# Minibinder variants against a Flavobacteriaceae lipocalin

A tyrosine on a surface loop marks the binding site on this Flavobacteriaceae lipocalin, which also includes a phenylalanine and several charged side chains. The binder is a helical protein of 91 residues. All structures and binding outcomes here are computed, and none is measured.

Target sequence: MIKKLVFIPLACILLFSFKSSNDVSSERILKDFWLLNKVSYVEPDMYERITLFNDVTNFCFEQSLWRFSPSNNTGSYAINDLYCSYGKRDISFDVSKSSKKNGLYDVILKHQNENGETDKFKIKITEITDKSMQWNYTTWVNKKPYTIKMSFLKK

Starting binder: MSERVRRGLESALEVLREAHAEAPPGERKRVLTIAARSQIEKLAAEGYTKEEVVALVREFEDVRDNSPSAVDQTVGRHLARAAKYFLADNQ

Here is the predicted structure of the unmutated complex.
Amino acid sequence: MIKKLVFIPLACILLFSFKSSNDVSSERILKDFWLLNKVSYVEPDMYERITLFNDVTNFCFEQSLWRFSPSNNTGSYAINDLYCSYGKRDISFDVSKSSKKNGLYDVILKHQNENGETDKFKIKITEITDKSMQWNYTTWVNKKPYTIKMSFLKK
Amino acid sequence: MSERVRRGLESALEVLREAHAEAPPGERKRVLTIAARSQIEKLAAEGYTKEEVVALVREFEDVRDNSPSAVDQTVGRHLARAAKYFLADNQ
Repeated sequence: MIKKLVFIPLACILLFSFKSSNDVSSERILKDFWLLNKVSYVEPDMYERITLFNDVTNFCFEQSLWRFSPSNNTGSYAINDLYCSYGKRDISFDVSKSSKKNGLYDVILKHQNENGETDKFKIKITEITDKSMQWNYTTWVNKKPYTIKMSFLKK
Repeated sequence: MSERVRRGLESALEVLREAHAEAPPGERKRVLTIAARSQIEKLAAEGYTKEEVVALVREFEDVRDNSPSAVDQTVGRHLARAAKYFLADNQ
């Protein structure tokens, strides 16, 4: 079985690779540096502290610096809050157009935990311009849904 | 906005502006984080209600987002965050 795969023509492999790397113009929307300026709940006057992305709490993400490289769909965010676990986390991501009218793009945000497992988080981009973008992310804690609005400014 | 909320807003902004101006280079984030927490704790000790702290969050966020002063934008951000931490811890 594996030896038969060795005989696959290089052109077929390259074409598959090119499709993966060049197929999505929407993948180019996440690029460069962004400051996560504001993290809030969609529901007003909600202030609960919840863990985001299996990392630190929602409060820790305000003023984090995010970097996206669309050529290989990698990036990072850096937590710099005084009372939080400081530092950079490597991520990867997939972007596609949303099939729902309440979002422009769907993003699968991915990072590896300390056990080497890949965590995946589904996010909706609800606004993006040359200067700002907004993400909506819903997570469940104890069977209660929490929808976080993340507002970025282009750096 | 109630008179207590207005007074709390103005007092907290004044204290943090001074802390911002006096902070040594490289220490501003730490100094402002501590000062903001202290100010919210002081207002709570003075009897500010949860609803008054919620109103203060909105006012601090307005300063953060809409002030023409970069100092006030920074000060407002630290105060809003400290007030939200207080609300989260006192649910």

In the starting model, binder helix 2 lies against the target loop carrying Leu82 and Tyr83. Helices 3 and 4 meet the marker tyrosine, target Tyr47, and helix 4 also covers target Phe59. Each variant is made from the reference, the best design so far, and compared with it.

## 1. E18A+R37K

Relative to the reference, E18A+R37K is predicted to bind about the same. Binder position 18, in helix 1, has no steady target contact as glutamate or alanine. Position 37, in helix 2, stays positive and only grazes target Tyr83 either way. The starting design remains the reference.

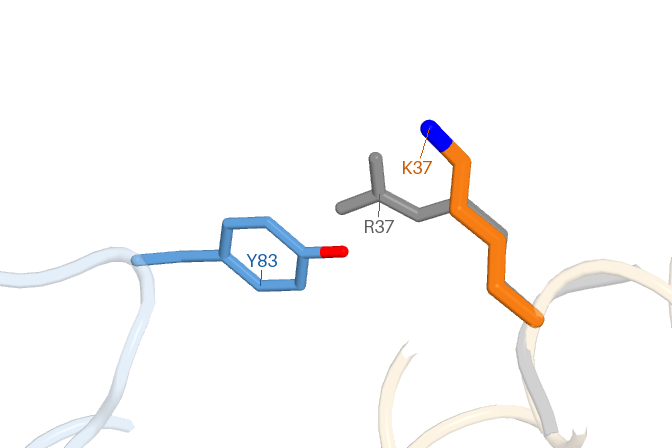
R37K beside target Tyr83, with the old side chain gray, the new one orange and the target blue. In every panel, a dashed line is a polar contact in that particular model; the discussion ignores those that don't recur across predictions.

## 2. R77Y+L87W

The predicted interface for R77Y+L87W is far worse than that of the reference. In binder helix 4, Arg77 originally rests against target Gln63 and Leu87 against target Tyr47. With aromatic rings at both positions, the binder has no reliable placement, so its new contacts are unknown. Neither change is kept.

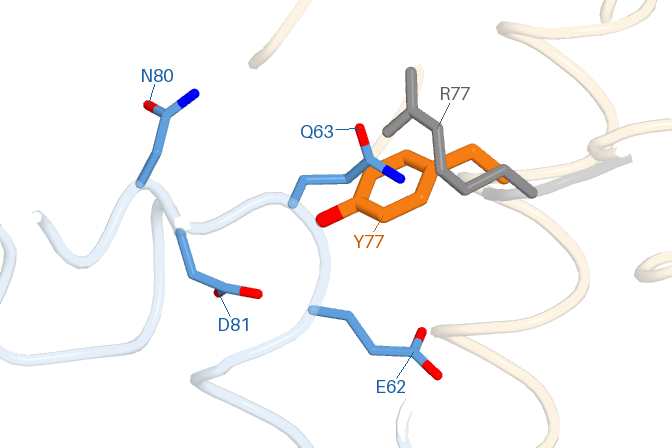
R77Y with target Glu62, Gln63, Asn80 and Asp81.

## 3. R58Y+L87A

R58Y+L87A makes predicted binding far weaker. Binder Arg58, in helix 3, gives up the charge that pairs with target Asp45, while alanine at 87 offers much less surface to target Tyr47. Either loss could matter, but the modelled complex is too uncertain to say which. The reference stands.

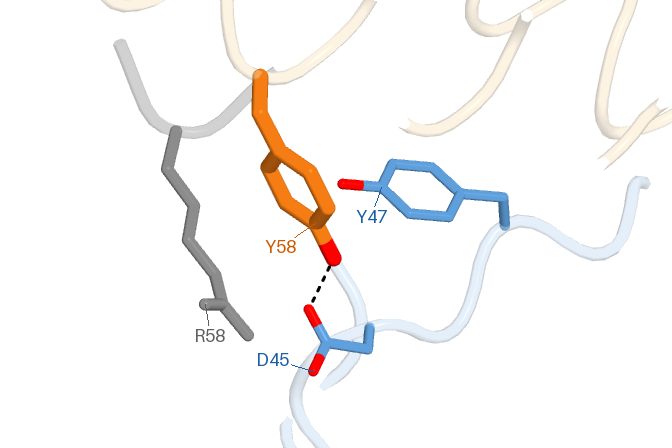
R58Y with target Asp45 and Tyr47.

## 4. E61H+L87F

The complex with E61H+L87F is expected to be far looser than with the reference. Binder Glu61, in helix 3, has no steady contact to lose, so suspicion falls on Leu87, whose branched side chain may fit target Tyr47 better than a flat ring. No dependable arrangement emerges to confirm this, and both changes are dropped.

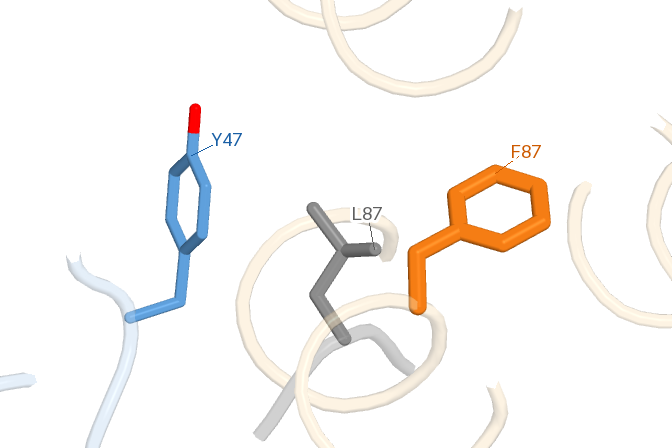
L87F beside target Tyr47, with the variant laid onto the earlier design's pose.

## 5. T33L+L87W

Relative to the reference, T33L+L87W is predicted to bind far worse. Binder Thr33, in helix 2, sits against target Leu82 and Tyr83, and binder Leu87 against target Tyr47. Both replacements add bulk to an existing contact. Crowding is plausible, although the variant cannot be placed with confidence. It is set aside.

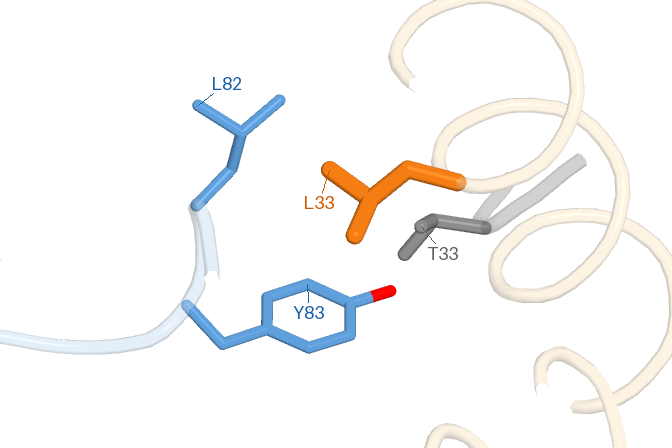
T33L with target Leu82 and Tyr83.

## 6. V57L+L87W

The computed interface for V57L+L87W is far poorer than that of the reference. Binder Val57, in helix 3, and Leu87 both touch target Tyr47, and enlarging them leaves no trustworthy binding geometry. The reference is unchanged. Replacing Leu87 accompanies a large loss with each partner change, which suggests a close fit for leucine, although it is never changed alone.

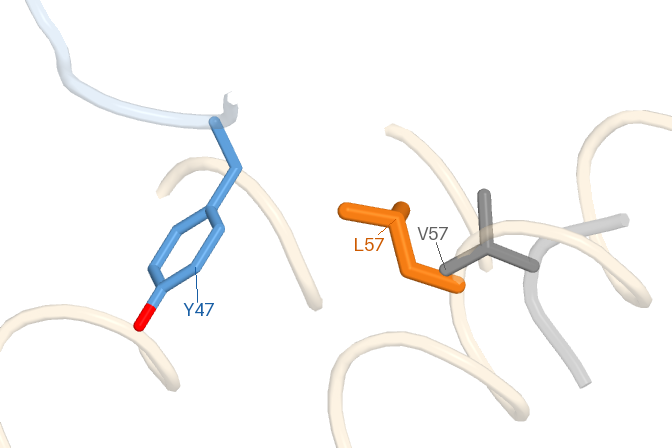
V57L beside target Tyr47.

## 7. D65E+Y85R

D65E+Y85R makes predicted binding stronger. In binder helix 3, the longer Glu65 keeps the salt bridge to target Lys38, and Glu61 now joins it. Binder Arg64 sheds its charge clash with that lysine, gaining a hydrogen bond to the backbone of target Asn37 and a salt bridge to target Glu62.

In helix 4, the original Tyr85 lies against target Arg49 and Phe59. Arg85 keeps the Phe59 contact and pairs with target Asp81, though it brings a like charge near Arg49. Better charge pairing overall may explain the gain, which cannot be assigned to either change alone. This variant becomes the reference.

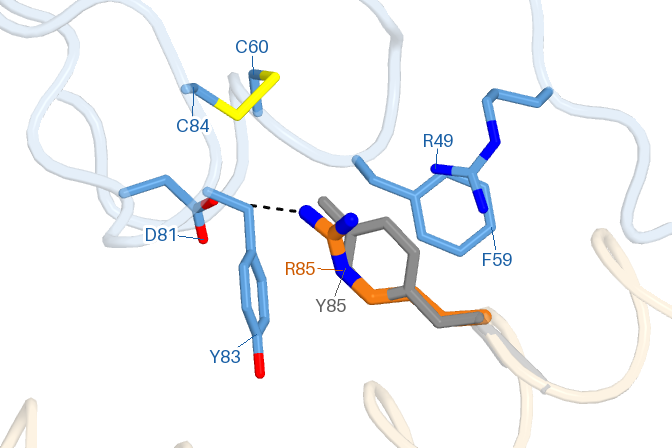
Y85R with target residues including Arg49, Phe59, Asp81 and Tyr83.

## 8. R77D+D89Y

The modelled complex with R77D+D89Y is far looser than with the reference. In binder helix 4, the short Asp77 hardly reaches target Gln63, where arginine rests comfortably. Tyr89 touches target Arg49 but cannot form the salt bridge that Asp89 does. A new hydrogen bond from binder Gln91 to the backbone of target Tyr47 apparently fails to compensate, and the pair is dropped.

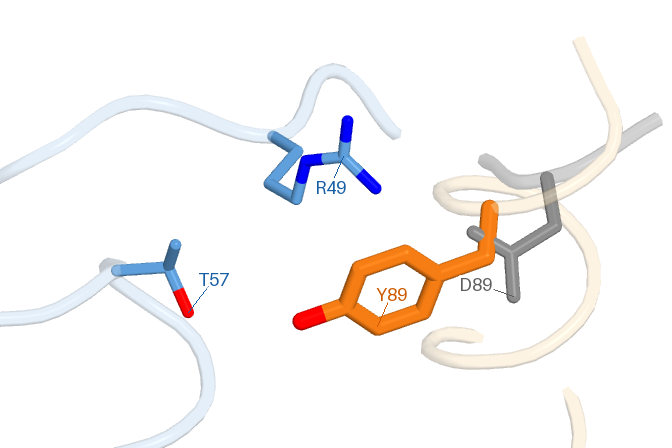
D89Y with target Arg49 and Thr57.

## 9. K50R+R81F

Relative to the reference, K50R+R81F is predicted to bind better. Binder position 81, in helix 4, trades a salt bridge with target Asp81 for packing against target Phe59 and Glu62. In helix 3, Arg50 brushes target Tyr47 where lysine has no steady contact, and Val54 gains packing on that ring. The added surface contact plausibly outweighs the lost charge pair. Both changes enter the reference.

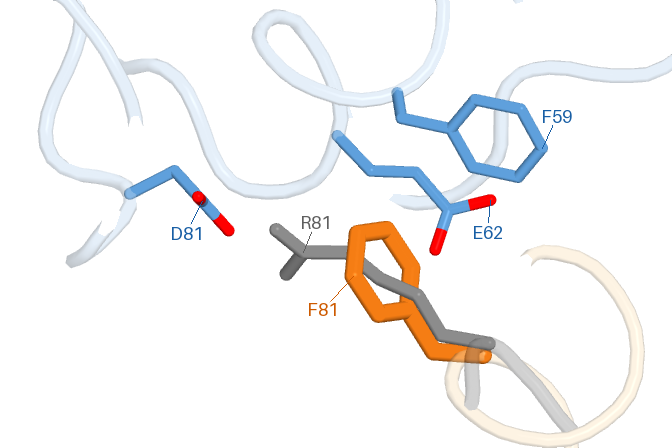
R81F with target Phe59, Glu62 and Asp81.

## 10. R30E+F81R

The predicted interface for R30E+F81R is worse than that of the reference. Binder Arg81 recovers its salt bridge to target Asp81 but loses the ring's contacts with target Phe59 and Glu62. In helix 2, Glu30 meets target Leu82 more fully than Arg30 does. The reversal at 81 seems the likelier cost, though the charge switch at 30 may contribute. Neither is kept.

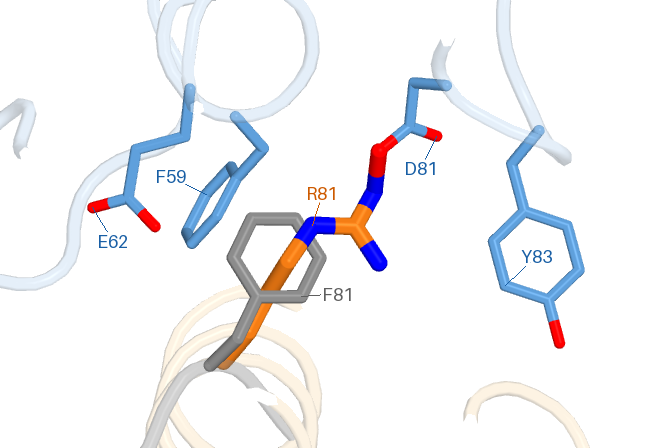
F81R with target Phe59, Glu62, Asp81 and Tyr83.

## 11. K29Y+A88W

K29Y+A88W makes computed binding far weaker. In the reference, binder Lys29 in helix 2 donates a hydrogen bond to the backbone of target Asn80, and Ala88 in helix 4 tucks against target Phe59. Tryptophan may not fit where a methyl group does, but the variant's position on the target is unresolved. The reference stands.

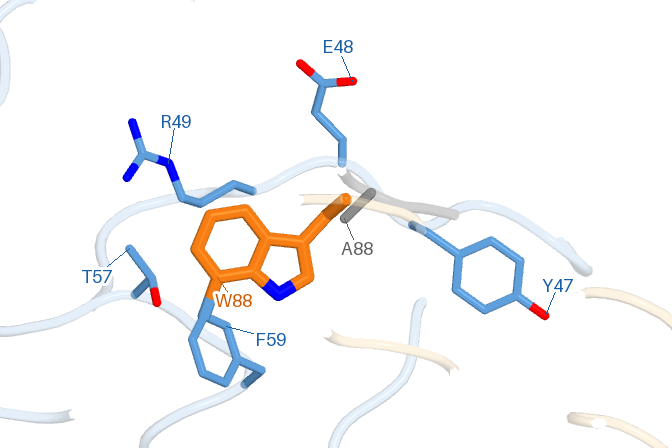
A88W with target Tyr47, Glu48, Arg49, Thr57 and Phe59.

## 12. R37D+F81Q

The complex with R37D+F81Q is predicted to be tighter than with the reference. Binder Asp37 forms a hydrogen bond with target Tyr83, which arginine only skims. Binder Gln81 leaves target Phe59 but stays against target Glu62 and adds a hydrogen bond to it.

Elsewhere, binder Lys84 loses its salt bridge to that glutamate, and binder Arg85 no longer sits close to the like charge of target Arg49. Well-matched polar groups may be worth more here than the aromatic contact, although the two changes are not separated. This variant becomes the reference.

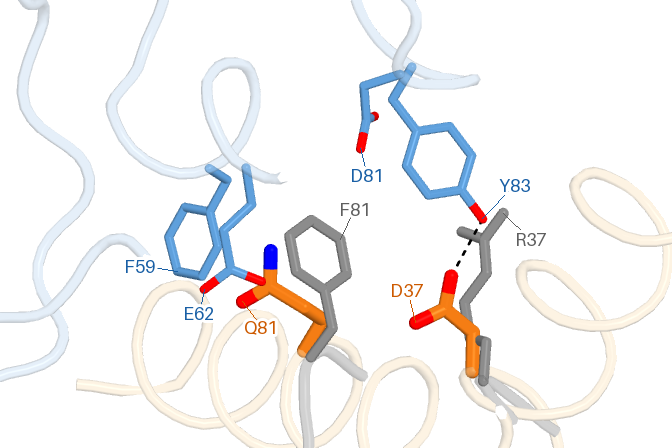
F81Q and R37D with target Phe59, Glu62, Asp81 and Tyr83.

## 13. R64S+Q81L

Relative to the reference, R64S+Q81L is expected to bind worse. Binder Arg64 engages target Asn37, Lys38 and Glu62, whereas serine holds none of them. Binder Leu81 touches target Phe59 but cannot hydrogen-bond to Glu62. That glutamate thus loses two partners and regains only binder Lys84, a likely reason for the decline. The pair is dropped.

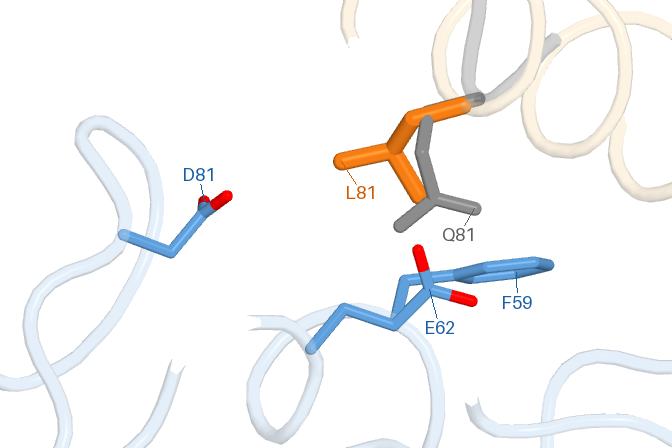
Q81L with target Phe59, Glu62 and Asp81.

## 14. R50S+V54E

The modelled interface for R50S+V54E is far worse than that of the reference. Binder Glu54 still lies against target Tyr47, but it puts a negative charge beside target Asp45, and repulsion is a probable cost. Ser50 loses the light touch on Tyr47, while binder Gln81 and Arg85 lose packing on target Glu62 and Phe59, respectively. Extra contacts from binder Lys29 and Lys84 do not rescue the variant, which is set aside.

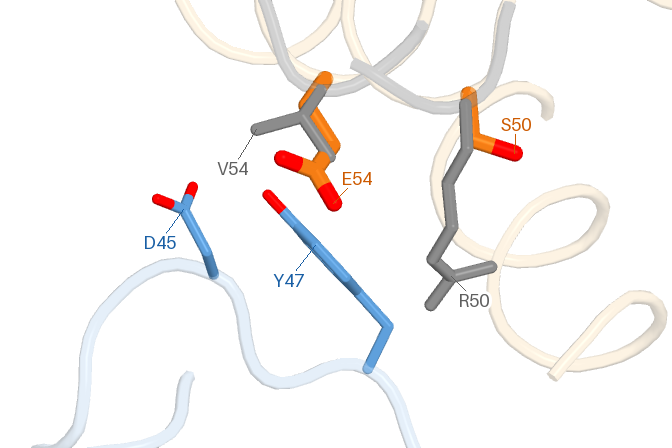
V54E and R50S with target Asp45 and Tyr47.

## 15. R30K+K84R

R30K+K84R makes predicted binding weaker. Binder position 30 rests on target Leu82 either way. In helix 4, Arg84 keeps lysine's contacts with target Tyr47 and Phe59, adding a hydrogen bond to the backbone of target Val39 and a salt bridge to target Glu62. Only the packing of binder Gln81 on Glu62 is lost, so the contacts do not readily explain the result. The reference stands.

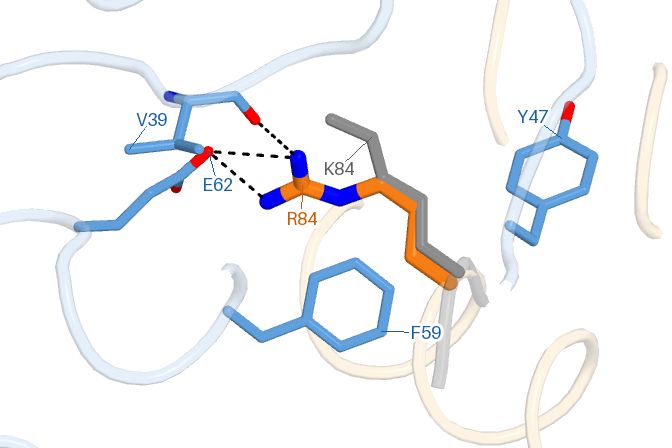
K84R with target Val39, Tyr47, Phe59 and Glu62.

## 16. D37K+V54P

The computed complex with D37K+V54P is looser than with the reference. Binder Lys37 loses the hydrogen bond to target Tyr83. Pro54 scarcely reaches target Tyr47, and proline may also distort helix 3. Binder Gln81 shifts from target Glu62 to the backbone of target Phe59, while binder Arg85 leaves Tyr83 and nears the positive target Arg49. Any of these could contribute, and neither change is kept.

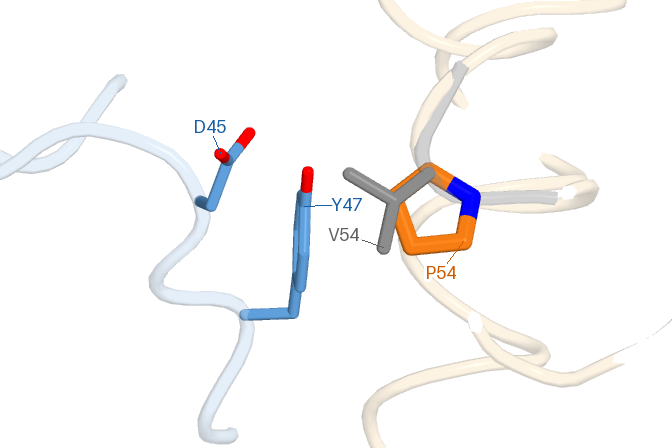
V54P with target Asp45 and Tyr47.

## 17. R30K+V54I

Relative to the reference, R30K+V54I is predicted to bind about the same. Binder Lys30 preserves the contact with target Leu82, and Ile54, branched and nonpolar like valine, preserves that with target Tyr47. The apparent tolerance of R30K points to K84R as the likelier liability in variant 15. The reference is unchanged.

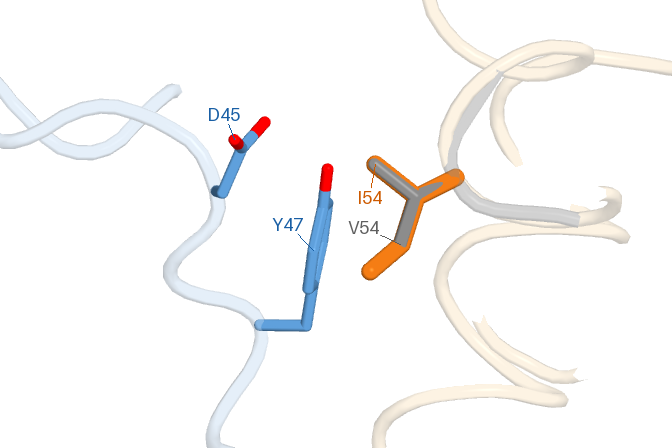
V54I with target Asp45 and Tyr47.

## The best design and what the target favors

The best design is variant 12, which carries R37D+K50R+D65E+R81Q+Y85R relative to the start. It is predicted to bind far better than the starting design, and its interface is modelled with confidence.

Final binder: MSERVRRGLESALEVLREAHAEAPPGERKRVLTIAADSQIEKLAAEGYTREEVVALVREFEDVRENSPSAVDQTVGRHLAQAAKRFLADNQ

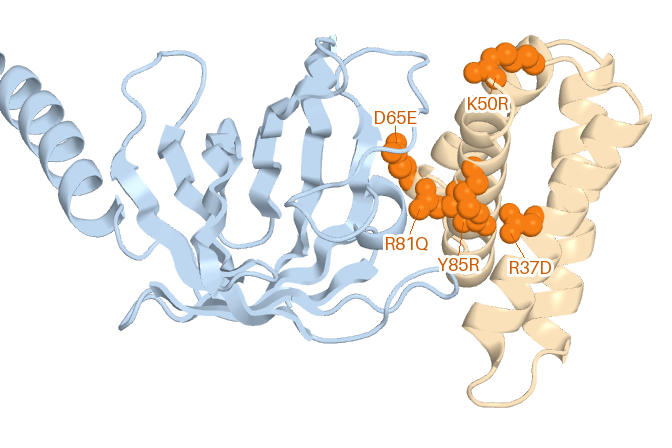
The whole final complex, with the target pale blue, the binder pale orange and the side chains that differ from the start as orange spheres.

The predictions favor compact nonpolar side chains around target Tyr47 and Phe59. Binder Val54, Val57 and Leu87 meet the tyrosine, Ala88 meets the phenylalanine, and Lys84 spans both. Leucine at 87 has the most support, and isoleucine appears acceptable at 54.

Around this patch, they favor matched polar partners. Binder Glu61 and Glu65 pair with target Lys38, binder Arg64 and Gln81 with target Glu62, and binder Asp89 with target Arg49, while the long binder Arg77 reaches target Gln63. Target Tyr83 takes a hydrogen bond from binder Asp37 and packing from binder Thr33 and Arg85.

Because the changes come in pairs, advice on single positions is an inference. The predictions discourage aromatic residues or alanine at binder position 87, extra bulk at 33, 57 or 88, glutamate or proline at 54, arginine at 84, and removing the charged side chains at 64, 77 or 89. They favor designs that preserve the fit around the target's aromatic rings while matching the polar groups beside them.